Reading the interface between a minibinder and Peptidase E

The target is Peptidase E from Lactococcus: MKREKMRLILASAPEGKEKFIRQIEKWLGKSRADISVCLINEALAQSDDDCRWLLSAFSSLATTFGGKLTFANLRALSPEQLKTKMLGYDLIWCFGGYTNELLETFEKTGFSELLPKLLAGKIWVGSSAGACVLAKNYLGLLDFSISPHEKLTIFKENTYFLTDSAGLIVDNHEILLIENAV

The starting design is a minibinder of 72 residues: DEEENNQAFIPLMKLIIRALKRQGFTDDPDFKEMKKAFKKFTKAVDKGENPEKYREQLIELAKRLSEALDKR

A model of the two together, with the target as the first chain:
């Protein structure tokens, strides 16, 4: 019985980080100049506090990948329309914000039911809340939890605590902890 | 698909503009240009015209304002 593959980058702030960009290029066999990105920014709609983070993250993505850049509209599209749209892009990038707001949106729109099937064939890059939402204590697609924006990178109590320079590369059952993604 | 992409871009830009106002950028020349380009972008989308040059302008202004934020 063949297991479905999962290719994830889960980090506090993966935008512009060279080790993650190189891993994406390796997975796709494509130059970043040709990689297309579908953004999920639904968690950001609730965040009033961090324009610096938002502006930096967006500008980093817009300058890193030279393929098409689009925004998923989870509230306006049916699950079938989202599937079709997302299958047309090389990777899905989910921005940060409030993890509970992101989860509520995924469940309300039906995206949470679609997501396991999408992850079998699509790279997911999760920034902060976009990483946490997949974790055991949220969607439960991972058997561990993630605590981003920490002062120290450590694994304890089934949780990856990640500094802003750290993240995980998940390739099916293999997890690689990157302590300094620059 | 292109119309949906343009409509989804609008809420992101609204958040960025609101956040820059809160950070004290109201009088910054690049921020003023960003608001002007965003108005042209939304008008082009509303009229069914190609908004791509305004999207490109908005991305470039976002890069410059991000650098300005890092320096303060």
């Amino acid at each position: 019985m063949k297991r479905e593959k999962m290719r994830l980058i889960l980090a506090s702030a993966p935008e512009g980080k060279e080790k993650f960009i190189r891993q994406i290029e390796k997975w796709l066999g494509k130059s970043r100049a040709d990689i297309s990105v579908c953004l999920i920014n639904e968690a950001l709609a609730q965040s009033d506090d961090d324009c610096r983070w938002l502006l930096s993250a967006f500008s980093s993505l817009a300058t890193t990948f030279g393929g098409k850049l689009t925004f998923a509209n989870l509230r306006a599209l049916s699950p079938e329309q989202l599937k079709t749209k997302m299958l047309g892009y090389d990777l899905i990038w989910c921005f940060g914000g409030y993890t509970n707001e992101l989860l509520e949106t995924f469940e309300k729109t039906g995206f949470s039911e679609l997501l396991p099937k999408l992850l079998a064939g699509k790279i997911w890059v999760g920034s902060s809340a976009g990483a946490c939402v997949l974790a055991k204590n949220y969607l439960g697609l991972l058997d561990f939890s993630i605590s981003p924006h920490e002062k120290l990178t450590i694994f304890k109590e089934n949780t990856y605590f990640l500094t802003d320079s750290a993240g995980l590369i998940v390739d099916n059952h293999e997890i690689l902890l990157i302590e300094n993604a620059v | 698909d292109e119309e949906e992409n343009n409509q989804a871009f609008i809420p992101l830009m609204k958040l960025i503009i609101r956040a820059l106002k809160r950070q004290g950028f109201t009088d910054d020349p690049d921020f003023k240009e960003m608001k002007k380009a965003f108005k042209k972008f939304t008008k082009a989308v509303d009229k069914g015209e190609n908004p791509e040059k305004y999207r490109e302008q908005l991305i470039e202004l976002a890069k410059r304002l991000s650098e300005a934020l890092d320096k303060r």

The site on the target has a hydrophobic middle, formed by Leu54, Leu55 and Phe58 on a helix and Phe71 on a strand. Toward one end lie Thr70 and Asn73, and toward the other lie Asp48, Asp49, Asp50 and Arg52. The binder lays its first helix across this surface, with its third helix alongside. All structures and outcomes here are computed predictions, and none has been checked by experiment. Each design is made from, and compared with, the best one so far, called the working design.

What L12F does, basically, is boost predicted binding. Position 12, in the binder's first helix, rests against target Leu54, Phe58 and Phe71 with either side chain. The larger aromatic ring plausibly suits these nonpolar neighbours, although other contacts shift too: binder Glu4 gains a hydrogen bond to target Asn73, and binder Phe9 leaves target Phe58. L12F enters the working design.

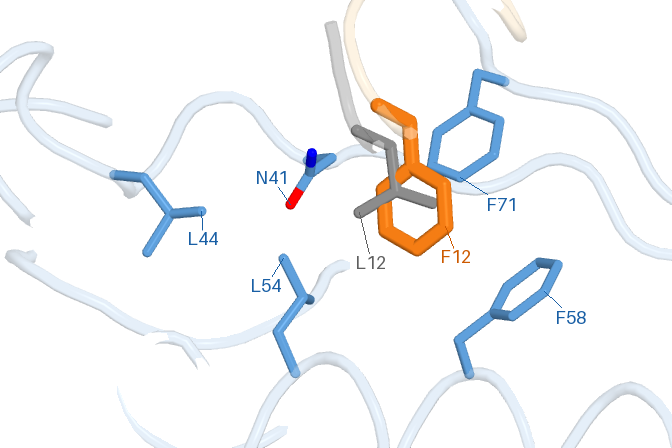
L12F is shown near target Leu54, Phe58 and Phe71, with the old side chain gray, the new one orange and target residues blue. Throughout, dashed lines are the polar contacts of just the one model drawn; the description keeps to bonds found in a majority of the models.

Consider A8Q. Relative to the working design, predicted affinity is sharply lowered. Binder Ala8, a turn earlier on the same helix, sits against target Asn73. With glutamine, the complex cannot be placed reliably, so there are no new contacts to read. A long polar side chain may be hard to accommodate where a methyl group fits. Ala8 stays.

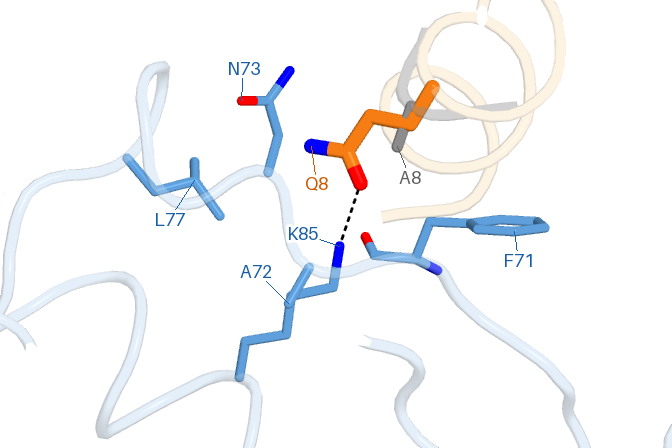
A8Q is shown with target Phe71, Asn73 and Leu77.

As long as N5L is included, the binder is expected to fall far short of the working design. Binder Asn5, early in the first helix, hydrogen bonds to target Thr70. Leucine still touches that threonine but has no polar group to bond with it. Hydrogen bonds from binder Glu4 to target Asn73 and from binder Arg55 to the backbone of target Leu69 also vanish. This spot appears to need a polar partner, and leucine is dropped.

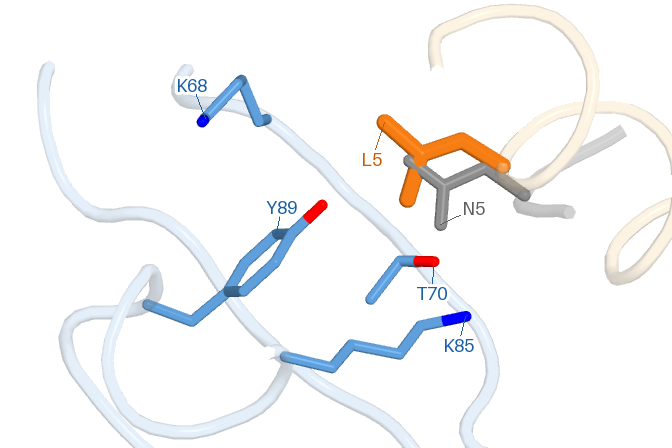
N5L is shown with target Lys68, Thr70, Lys85 and Tyr89.

Carrying Q23R+K63E, the binder is greatly impaired in predicted binding. Binder Gln23, late in the first helix, only grazes target Asp50 and Arg52. Arginine forms a salt bridge with Asp50 but brings its positive charge close to Arg52. In the third helix, binder Lys63 lies against target Ala62 and Thr63, whereas glutamate hardly reaches the surface. Repulsion, lost packing or both could be responsible, and neither mutation is kept.

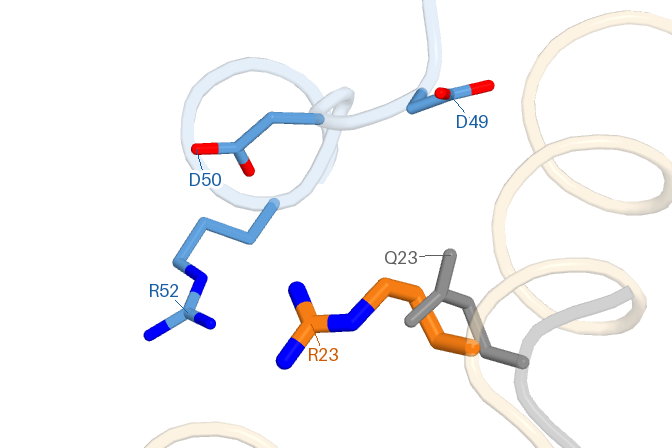
Q23R is shown with target Asp49, Asp50 and Arg52.

What F12Y does is severely reduce predicted binding, to the point that no dependable bound arrangement emerges. Tyrosine adds only a hydroxyl to the binder ring that lies against target Leu54, Phe58 and Phe71. Burying a hydroxyl without a partner costs its hydrogen bonds to water, which may be the trouble in such a greasy patch. Phe12 stays.

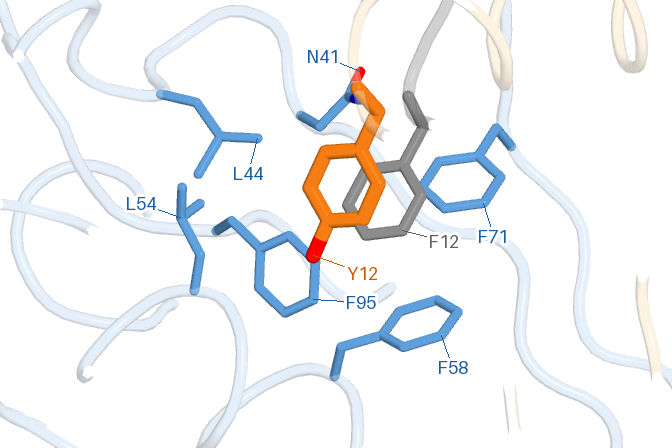
F12Y is shown with target Leu54, Phe58, Phe71 and Phe95.

Consider L65F, which lowers the computed affinity. In the binder's third helix, both leucine and phenylalanine make only glancing contact with target Leu55, so the contacts do not explain the loss. The ring might disturb the binder's own packing. Leu65 is retained.

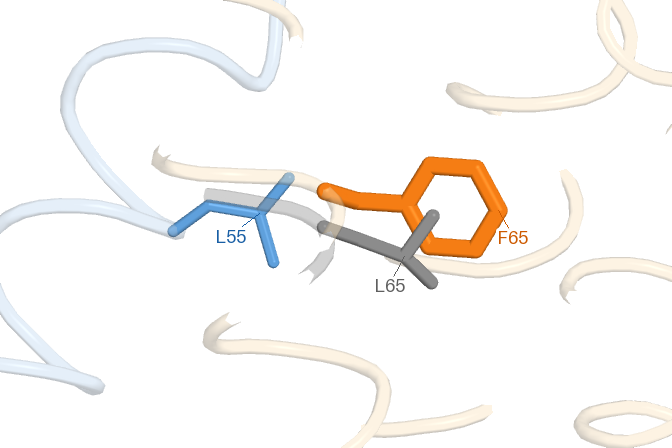
L65F is shown beside target Leu55.

With I16V+R55E included, the binder is predicted to underperform the working design. Binder Ile16 reaches target Leu54 and Leu55 from the first helix, but valine, one carbon smaller, keeps only Leu55. Binder Arg55, in the third helix, hydrogen bonds to the backbone of target Leu69, while glutamate, which cannot donate such a bond, finds no lasting contact. Either loss could matter, and both mutations are set aside.

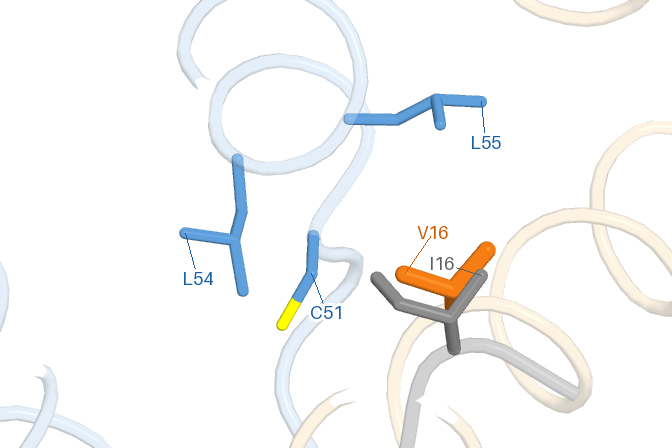
I16V is shown with target Cys51, Leu54 and Leu55.

Carrying S66E, the binder has weaker predicted binding than the working design. Binder Ser66, in the third helix, rests on target Leu55. Glutamate keeps that contact and adds a hydrogen bond to target Ser56, but binder Glu4 loses its bond to target Asn73 and binder Lys63 leaves target Ala62. The longer side chain may shift how the binder sits, so a local gain need not be a net gain. Ser66 stays.

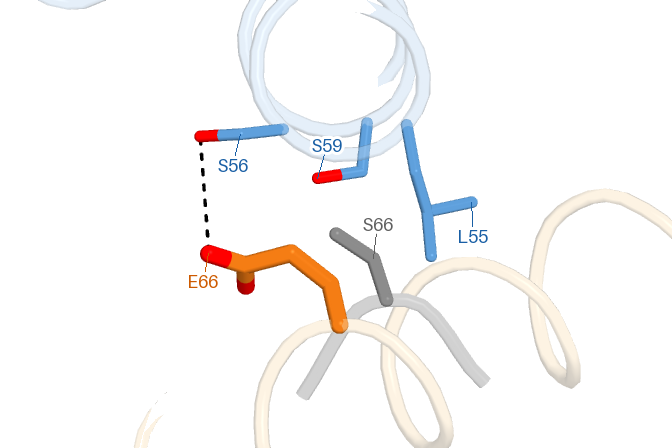
S66E is shown with target Leu55, Ser56 and Ser59.

What R18K does is leave predicted binding about as it was. In the working design, Arg18 of the first helix merely brushes target Asp48, and lysine keeps the charge without holding any contact. There seems to be little to lose here. Even the loss of binder Arg55's bond to the backbone of target Leu69 has no evident cost. The working design is unchanged.

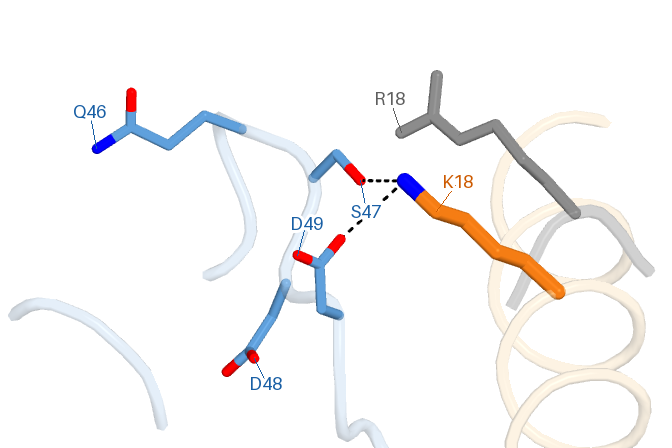
R18K is shown with target Gln46, Ser47, Asp48 and Asp49.

Consider F12T+L69I. Predicted affinity falls steeply, and the binder's position on the target becomes uncertain. Threonine puts a small polar side chain in place of the ring facing target Leu54, Phe58 and Phe71. Isoleucine changes the branching of binder Leu69, which touches target Arg52 from the third helix. A hydroxyl at position 12 is again a suspect, but the pair does not isolate it. Neither mutation is kept.

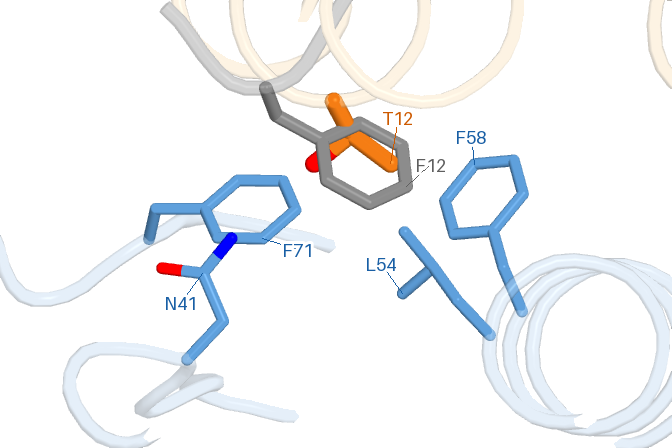
F12T is shown with target Asn41, Leu54, Phe58 and Phe71.

As long as N5S is included, the binder is expected to outbind the working design by a wide margin. Serine preserves the hydrogen bond that asparagine makes to target Thr70 and adds one to the backbone of target Phe71. Nearby, binder Glu2 now bonds to Thr70, and binder Glu4 bonds to target Asn73 through its backbone instead of its side chain. A short polar residue probably lets this end of the helix settle against the strand, which also fits the result with leucine. N5S joins L12F in the working design.

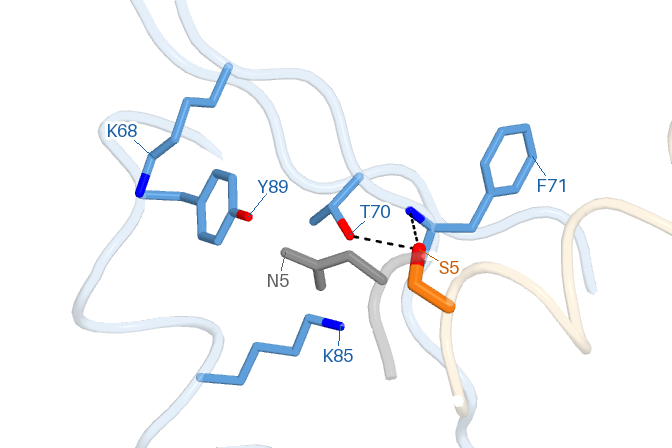
N5S is shown with target Lys68, Thr70 and Phe71.

Carrying S66D, the binder is essentially unchanged in predicted binding. Aspartate keeps serine's contact with target Leu55, extends to target Ser56 and Ser59, and hydrogen bonds to Ser59. The cost of stripping water from a carboxylate may cancel the gain. It is tolerated better than the longer glutamate was in the earlier background, but Ser66 stays.

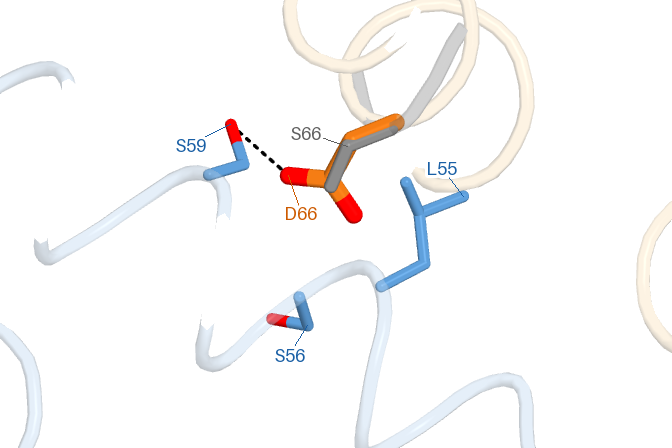
S66D is shown with target Leu55, Ser56 and Ser59.

What A8Q does, now alongside Ser5, is reduce predicted binding. Where binder Ala8 touches target Asn73, glutamine also lies against target Phe71 and hydrogen bonds to target Asn41 and Glu42. These added contacts do not account for a loss. Both glutamine results suggest that this position prefers a small side chain, and alanine remains.

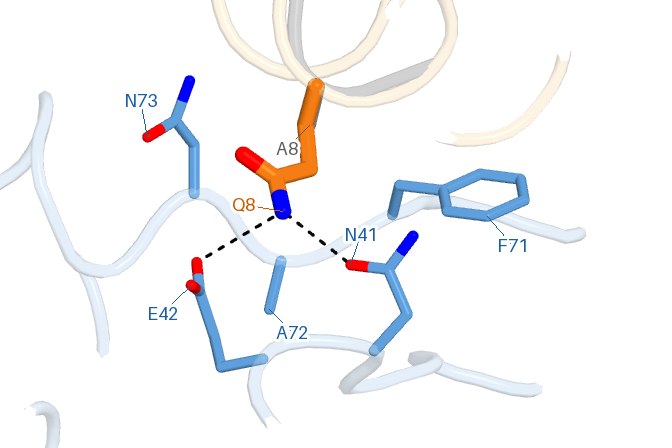
A8Q is shown with target Asn41, Glu42, Phe71 and Asn73.

Consider E2R. Relative to the working design, computed affinity is greatly lowered. Binder Glu2, in the loop before the first helix, hydrogen bonds to target Thr70 and forms a salt bridge with target Lys85. Arginine keeps neither, and binder Ser5 loses its own bond to Thr70. Reversing the charge near a lysine probably unsettles this whole polar cluster. Glu2 stays.

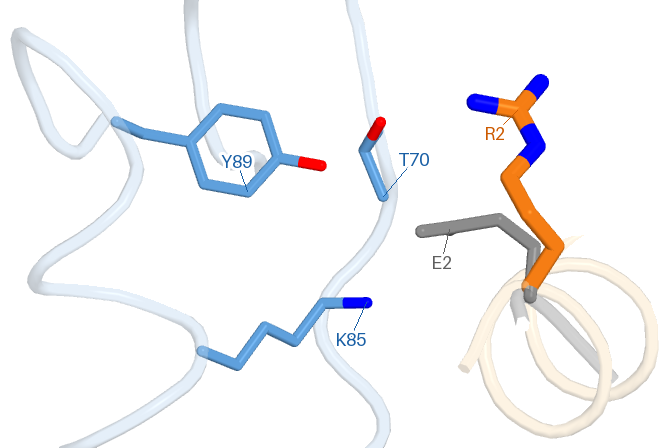
E2R is shown with target Thr70, Lys85 and Tyr89.

With S66L included, the binder is predicted to underperform the working design badly. Leucine touches target Ser56 as well as Leu55, and binder Phe12 gains target Leu44 and Phe95. However, binder Glu2 loses its bond to target Thr70, and binder Gln23 no longer rests on target Arg52. As with glutamate, extra bulk at position 66 may shift the binder, though the local contacts do not explain so large a drop. Serine is retained.

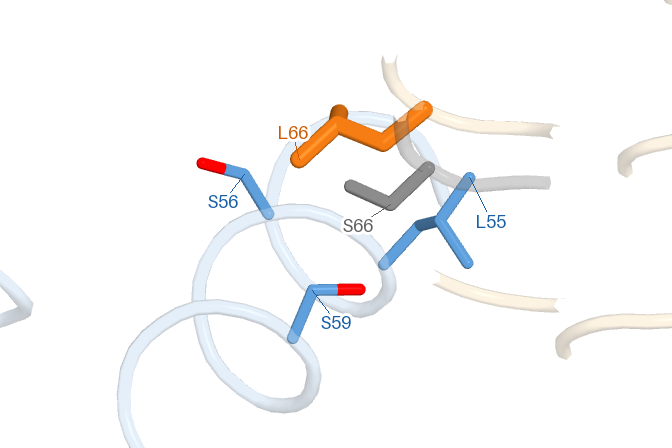
S66L is shown with target Leu55, Ser56 and Ser59.

Carrying R18K+I59V, the binder is about level with the working design in predicted binding. Binder Arg18 now touches target Asp48 and hydrogen bonds to the backbone of target Ser47, and lysine gives up both. In the third helix, valine maintains isoleucine's contact with target Phe58. Binder Glu2 also loses its bond to target Thr70, so that bond alone seems not to be decisive. These conservative mutations appear tolerated, but are not carried forward.

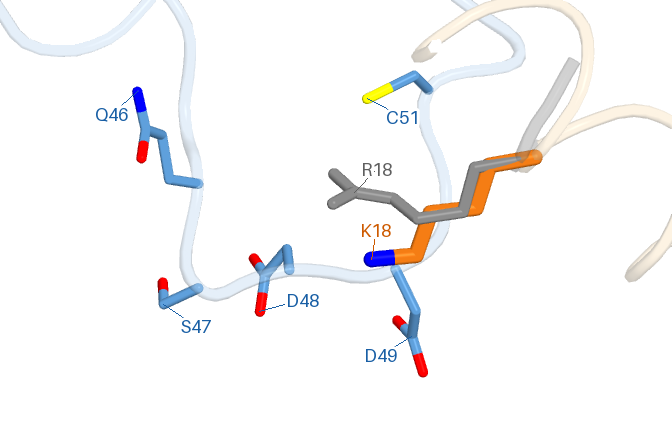
R18K is shown with target Gln46, Ser47, Asp48 and Asp49.

What F12V+Q23E does is boost predicted binding. Valine at binder position 12 keeps target Leu54 and Phe71, gives up Phe58 and picks up Asn41. Binder Ser5 and Ala8 now also rest on target Phe71, perhaps because the helix can lie closer. At position 23, glutamine's hydrogen bonds to target Asp50 and Arg52 give way to a salt bridge between glutamate and Arg52. Closer packing and complementary charge are both plausible causes, and neither mutation can be credited alone. Both are kept.

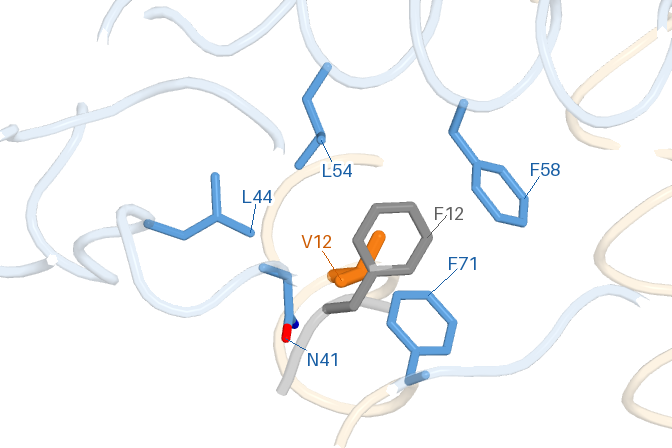
F12V is shown with target Asn41, Leu54, Phe58 and Phe71.

This design is the best overall. It differs from the start by N5S+L12V+Q23E, has a confidently modelled interface and is predicted to bind far better.

Its sequence is: DEEESNQAFIPVMKLIIRALKREGFTDDPDFKEMKKAFKKFTKAVDKGENPEKYREQLIELAKRLSEALDKR

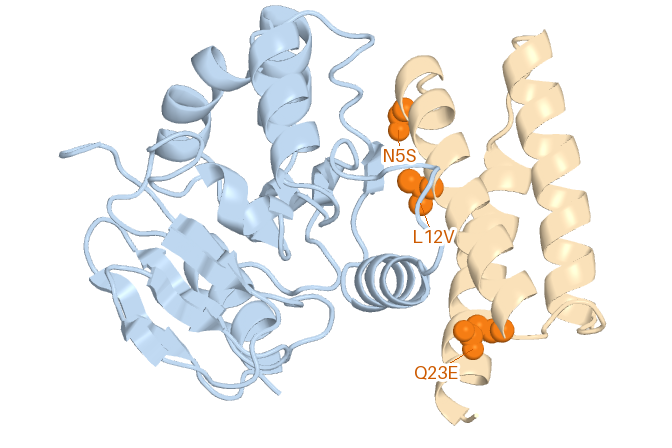
The whole final complex is shown with the target pale blue, the binder pale orange and the side chains that differ from the start as orange spheres.

For this target, the predictions favor a nonpolar centre with polar anchors on either side. Binder Phe9, Val12, Leu15 and Ile16 cover the patch around target Leu54, Leu55, Phe58 and Phe71, supported by Ile59. Position 12 needs hydrophobic character, apparently more than any particular size: phenylalanine improves on leucine, and valine does well together with Glu23. At one end, the predictions favor serine at binder position 5, bonding to target Thr70 and the Phe71 backbone, with alanine at 8 and an acid at 2 near the target's lysines. At the other, they favor glutamate at 23 facing target Arg52, though only as tested with Val12. Binder position 66 does best with a short polar side chain, while 18 accepts arginine or lysine.

The predictions argue against leucine at binder position 5, glutamine at 8, arginine at 2, phenylalanine at 65, and glutamate or leucine at 66. A hydroxyl at 12 is also best avoided, as is, on less direct evidence, a positive charge at 23.